# Minibinder substitutions against a Peribacillus helix-turn-helix protein

An asparagine stood at one edge of a largely hydrophobic, helical site on the target, a helix-turn-helix domain containing protein from Peribacillus. An 89-residue minibinder faced this site with its first and third helices. All structures and binding effects here were inferred by computation, not observed.

Target sequence: MRDTQNRRIKDTEEKYMYHKRHNLYIMLEDEDVDWYWDETEVLEFDRMFNEGATVLELSQHFCRPTIEIALITIDRDLKGLLGVDRYAN

Starting binder: SIEIEIEEIKKEIKEIIKEMKNAEGDDEKMEELIERIKELIIRLEELRRRVEEDEEMSEEEKEEEIEEIEQLLAILKRLKAVLEELLAQ

A model of the two together, with the target as the first chain:
């Protein structure tokens, strides 16, 4: 139930915000990727990431595969919502 | 054309993300993915140079194309960093 309702809400927002979406959303919109994170989860992710949590630590904490951790990191970074760029070249 | 090459790179990034879902614990696969990402980064850096040097594009067109290239580079560098972190454990 939650996933179906959240997918409809998410799809509408992405469609409405098309000009501001980054390419990753567009490339993966037809894939089975769970982009939904609760607001509290996202804030906790940002905190843990900025404090230096590793991909494995984040994966274990949120019970999400490492690819989902990578994707949320990219999403937050591209939106300018992370305070520290840990992977800057 | 630059646009065609960018679309080909997007398709390859999508395939890499799909393969990363099954790569956890498979060092040989993760090393293969890293090499493919490195090749894509090189191709995008060449495309950025070609856009910057293009004499027929307007400044607005160049800014839009470069912004897209920069987003794809950020995605690839983040994916690479995740794979390298997993391999290094």
């Amino acid at each position: 139930m939650r996933d179906t309702q959240n997918r409809r809400i998410k799809d509408t927002e992405e469609k409405y915000m098309y000009h501001k979406r980054h390419n990753l959303y567009i490339m993966l919109e037809d894939e089975d990727v769970d982009w939904y994170w609760d607001e509290t989860e996202v804030l906790e992710f940002d905190r843990m990431f900025n404090e230096g949590a590793t991909v494995l630590e984040l994966s274990q904490h949120f019970c999400r595969p490492t690819i989902e951790i990578a994707l949320i990191t990219i999403d937050r970074d591209l939106k300018g919502l992370l305070g520290v760029d840990r992977y800057a070249n | 054309s630059i646009e065609i090459e960018i679309e080909e790179i997007k398709k390859e990034i999508k395939e890499i993300i799909k393969e990363m879902k099954n790569a956890e614990g498979d060092d040989e696969k993760m090393e293969e993915l890293i090499e493919r990402i490195k090749e894509l980064i090189i191709r995008l850096e060449e495309l950025r140079r070609r856009v910057e040097e293009d004499e027929e594009m307007s400044e607005e067109e160049k800014e839009e194309e470069i912004e897209e290239i920069e987003q794809l580079l950020a995605i690839l560098k983040r994916l690479k960093a995740v794979l390298e972190e997993l391999l290094a454990q």

1. The first design combined K14E, E24Q and E85L. Binder K14 had formed salt bridges with target D30 and E31, E24 had grazed target L56 and T66, and E85 had hydrogen-bonded to target Y87 and the V55 backbone. The model said these substitutions greatly weakened the interface. No reliable pose emerged. Placing an acid beside target acids and removing the E85 hydrogen bonds were both plausible causes.

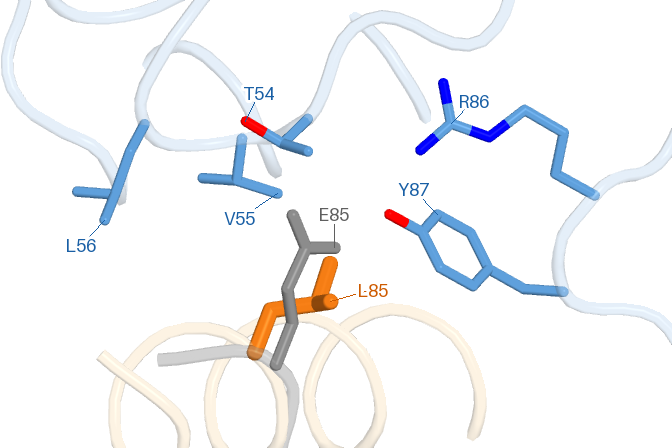
E85L overlaid on the earlier pose near target T54, V55 and Y87, with the old side chain gray, the new one orange and target residues blue. Dashes in these pictures mark polar contacts in a single prediction; only those that persist from model to model count as bonds in the text.

2. E68L replaced a glutamate that had brushed target N23. In terms of predicted binding, it was a step backward from the starting design. The leucine found no steady contact, and binder K14 lost its salt bridge to target D30. A nonpolar side chain probably suited the asparagine's surroundings poorly.

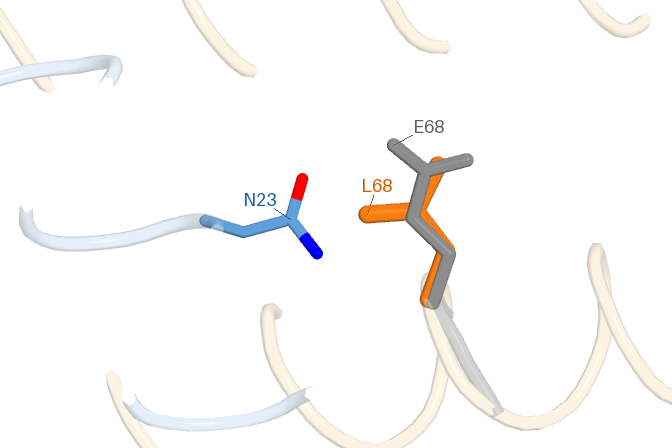
E68L beside target N23, with the old binder overlaid on the new pose.

3. E65Y, E67H and Q71E came together. Binder E65 and E67 had made no lasting target contact, while Q71 had hydrogen-bonded to target N23. As a result, predicted affinity was gained, and this became the running best. Binder E71 bonded to both the side chain and backbone of target N23 and lay against H22 and L78. Binder Y65 and H67 made no steady contact, so E71 was the likeliest contributor, though it was not tested alone.

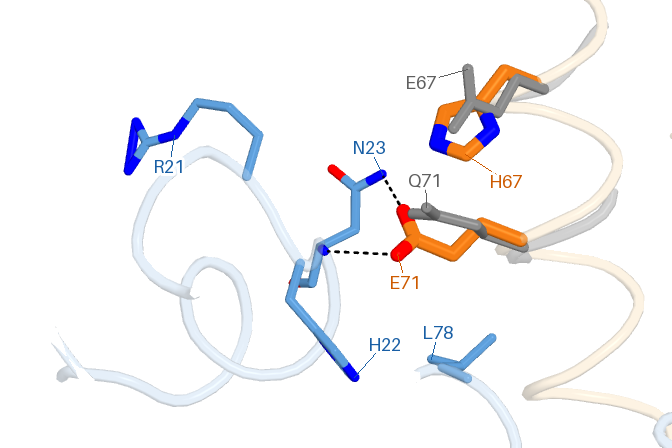
Q71E and E67H with target R21, H22, N23 and L78.

4. This design carried L72F, K77R and V82S. Binder L72 had rested against target N23 and M27, V82 against target V55 and A70, and K77 had had no regular partner. Predicted affinity fell sharply. The model could not place the binder confidently. Serine may have served the nonpolar patch poorly, or phenylalanine may have crowded target N23.

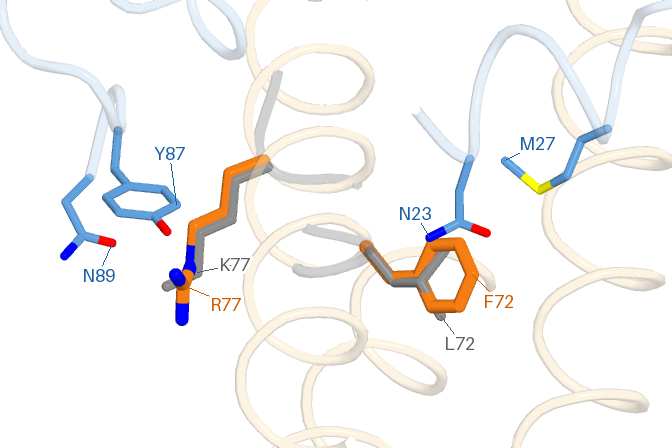
L72F and K77R overlaid on the earlier pose, with target N23, M27, Y87 and N89.

5. A74T enlarged an alanine that had only just reached target L78. When it was introduced into the running best, predicted binding improved, and it was kept. The threonine contacted target D77 and L78, probably filling space that alanine had left open. Binder R78 also gained a salt bridge to target D85, while binder A81 and E85 engaged target Y87.

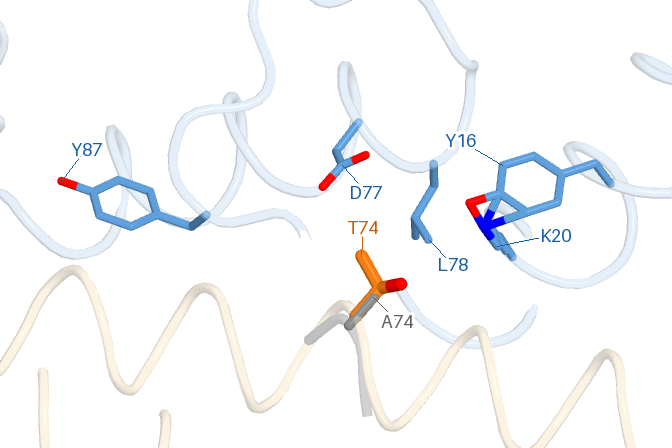
A74T with target D77, L78 and neighboring residues.

6. K18R, K21H and E24K changed residues with only light contacts: binder K18 with target E31, K21 with target D32, V33 and I67, and E24 with target T66. The model said the interface was much weaker. It gave no dependable pose, and those marginal contacts did not explain so large a loss.

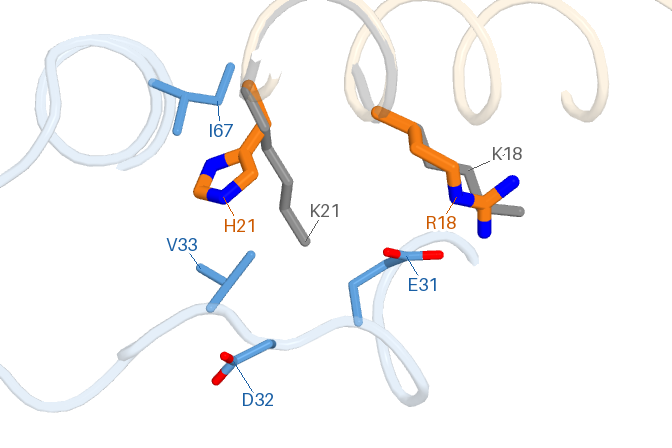
K21H and K18R overlaid on the earlier pose, with target E31, D32, V33 and I67.

7. Next came E71Y, R78F and A81V. Binder E71 had hydrogen-bonded to target N23, R78 had paired with target D77 and D85 while lying along T73, I74 and Y87, and A81 had touched target Y87. In terms of predicted binding, this was a large step backward. Binder Y71 bonded to the target L24 backbone instead, F78 kept the packing without the salt bridges, and V81 still met target Y87. Binder K10 lost target N23 and M27. The added bulk may have disturbed the fit.

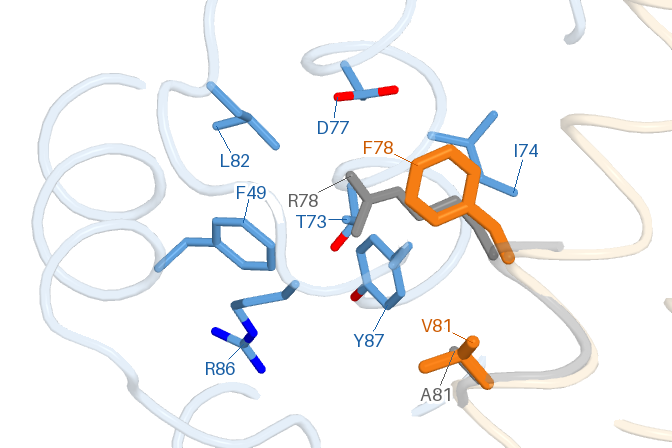
R78F and A81V with target T73, I74, D77 and Y87.

8. N22H altered a binder residue with no steady target contact. Predicted affinity was essentially neither gained nor lost, and the running best stood. The histidine also stayed clear of the target, which probably explained the indifference.

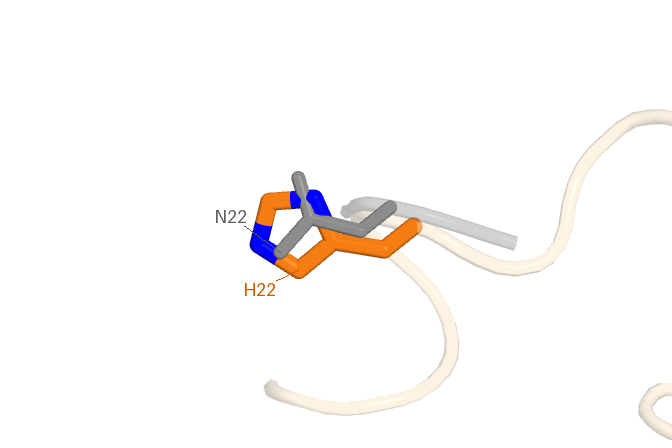
N22H, with no target residue close enough to draw.

9. E71L, R78K and E85S were tried together. Binder E71 had hydrogen-bonded to target N23, R78 had paired with target D77 and D85, and E85 had bonded to target V55 and Y87. Predicted affinity went down steeply. No trustworthy pose remained. Leucine could not hydrogen-bond through its side chain and serine had little reach, so separate polar anchors may have failed together.

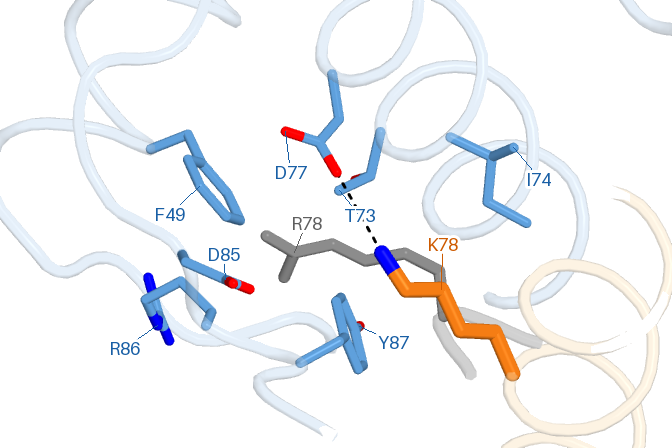
R78K with target T73, I74, D77, D85 and Y87.

10. This design combined I17E, K21E and E85D. Binder I17 had nestled against target L28 and I67, K21 had skimmed target D32, V33 and I67, and E85 had bonded to target V55 and Y87. When these were introduced, predicted binding was greatly weakened. The binder's placement became uncertain. A charge among hydrophobic side chains was probably costly, and aspartate may have been too short to replace E85.

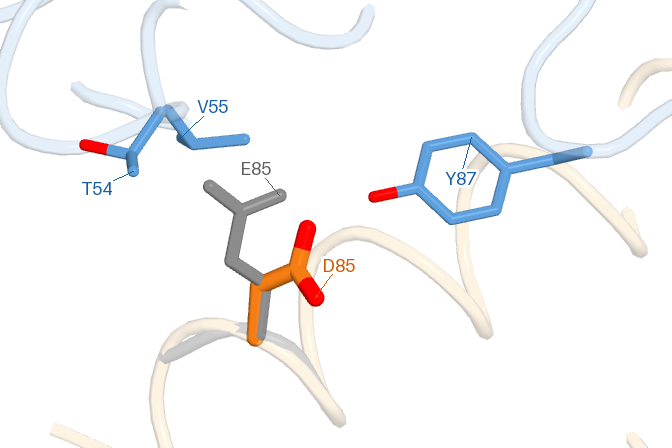
E85D overlaid on the earlier pose, with target T54, V55 and Y87.

11. K21S, E68D and L72D all changed light contacts: binder K21 with target D32, V33 and I67, E68 with target N23, and L72 with target M27. The model said they strengthened the interface, and all were carried forward. Binder D68 and D72 both hydrogen-bonded to target N23, and binder I75 settled against it, while S21 merely grazed target I67. Binder K10 and E71 each gave up a bond to N23, and R78 lost target D85. Short carboxylates appeared to suit the asparagine, although none of the substitutions was isolated.

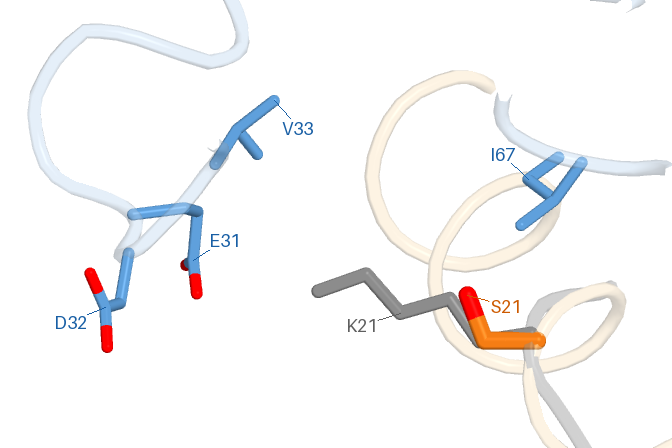
K21S with target E31, D32, V33 and I67.

12. K10D, K14V and R78V replaced basic residues. Binder K10 had leaned on target M27, K14 had paired with target D30 and E31, and R78 with target D77. In terms of predicted binding, the design fell far behind the running best. The pose shifted, with binder D10 forming a salt bridge to target K20, V14 meeting target M27, and V78 meeting target T73, I74 and Y87. Binder I13 lost target M27 and D68 lost its bonds to target N23. The new salt bridge may have pulled the binder out of register.

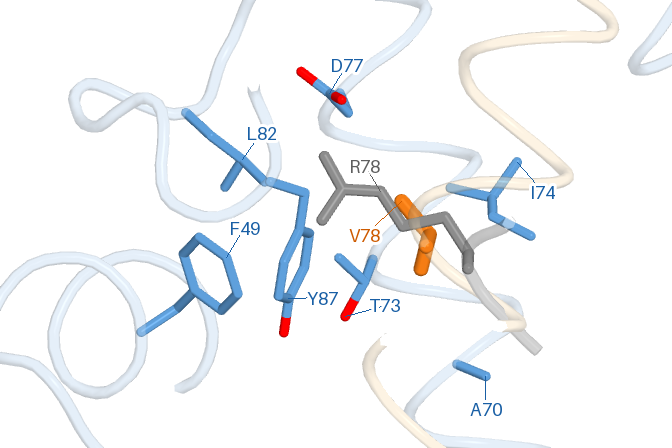
R78V with target T73, I74, D77 and Y87.

13. K14V and R78V returned, this time with A81G. Binder K14 and R78 had held the same salt bridges, and A81 had lacked a steady contact. As a result of these substitutions, predicted affinity was gained, giving a new running best. Binder V14 lay against target M27 and E31, and V78 against target T73, I74 and Y87. Binder G81 grazed Y87, possibly leaving room for binder V82 and E85, which both gained contact with it. Those salt bridges were evidently dispensable. This cast suspicion on K10D in design 12, though A81G also differed.

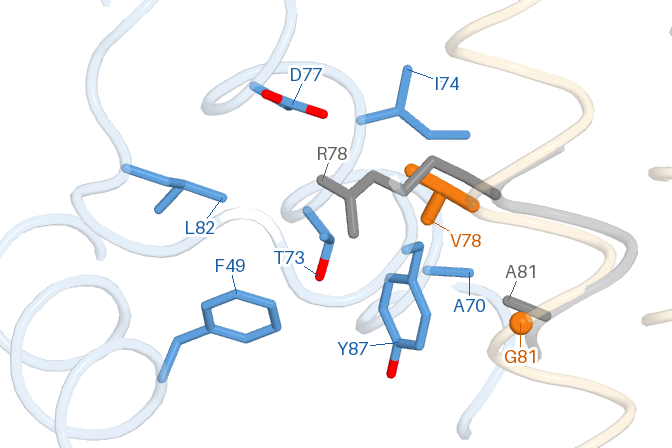
R78V and A81G with target A70, T73, I74 and Y87.

14. This design carried K18H, S21N and Q89H. Binder K18 had formed a salt bridge with target E31, S21 had brushed target I67, and Q89 had rested on target L56. Predicted affinity stayed about the same, and the substitutions were not kept. Binder H18 hydrogen-bonded to E31, N21 sat more firmly on I67, and H89 retained L56, while binder I17 lost target L28. Small gains and losses may have cancelled.

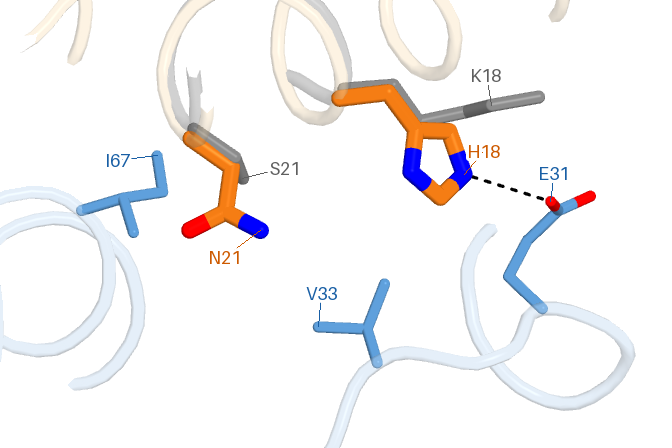
K18H and S21N with target E31, V33 and I67.

15. K10Y, I17R and Q89K came together. Binder K10 had contacted target M27, I17 target L28, I67 and L71, and Q89 target L56. When they were introduced into the running best, predicted binding was much weakened. The pose moved: binder Y10 only skimmed target Y18, R17 kept just target L71, and K89 stayed on target L56. Binder I13 and V14 both lost target M27. As in design 10, a charge at position 17 was a likely culprit, but it was never tested alone.

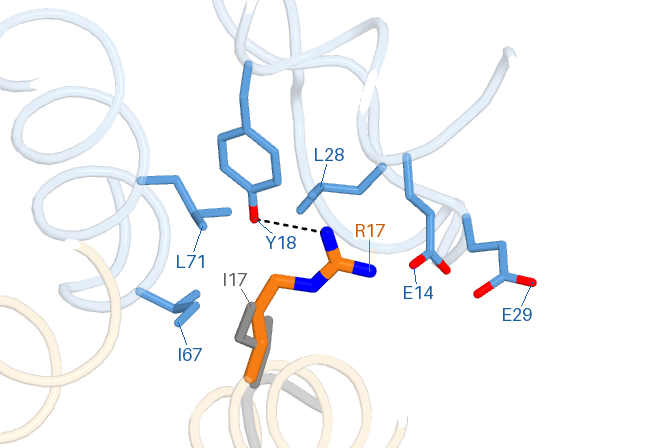
I17R with target L28, E29, I67 and L71, the old binder overlaid on the new pose.

16. I75V shortened an isoleucine that had touched target N23, L24, M27, I74 and L78. The model said it weakened the interface. Valine reached only target I74, and binder E71 lost target H22. The missing methyl group had apparently been needed to fill this hollow.

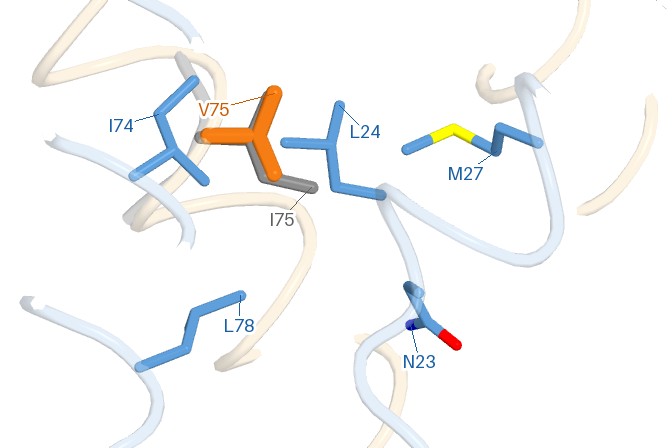
I75V with target N23, L24, M27, I74 and L78.

Design 13 was the overall best, with a confidently modelled interface and far better predicted binding than the start. It had accumulated E65Y, E67H, Q71E, A74T, K21S, E68D, L72D, K14V, R78V and A81G.

Final binder: SIEIEIEEIKKEIVEIIKEMSNAEGDDEKMEELIERIKELIIRLEELRRRVEEDEEMSEEEKEEYIHDIEEDLTILKVLKGVLEELLAQ

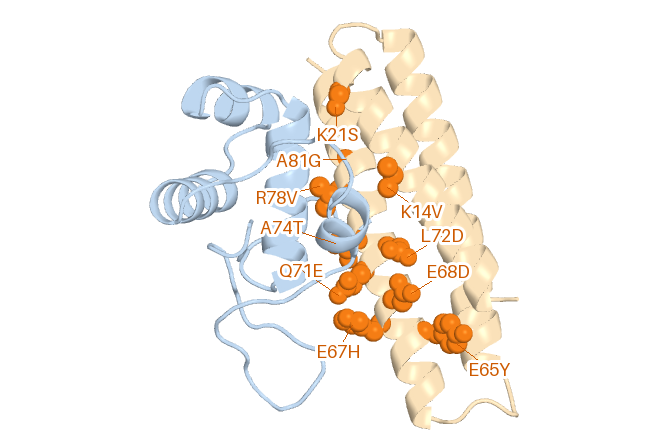
The final complex, with the target pale blue, the binder pale orange and the substituted side chains as orange spheres.

The predictions favored an aliphatic core. Binder I75 filled the space by target L24, M27 and I74, and I17 covered target L28, I67 and L71. Binder V14, V78, L79, V82 and L86 extended that surface, and threonine beat alanine at position 74. At the edges, the favored design surrounded target N23 with acidic D68, E71 and D72, and used E85 to hydrogen-bond with target Y87 and the V55 backbone. Salt bridges from binder positions 14 and 78 were optional.

The clearest things to avoid were valine at binder position 75 and leucine at 68. Designs that put a charge at 17, replaced K10 or E85, or added bulk at 71, 78 and 81 also had much weaker predicted binding, although each carried several substitutions.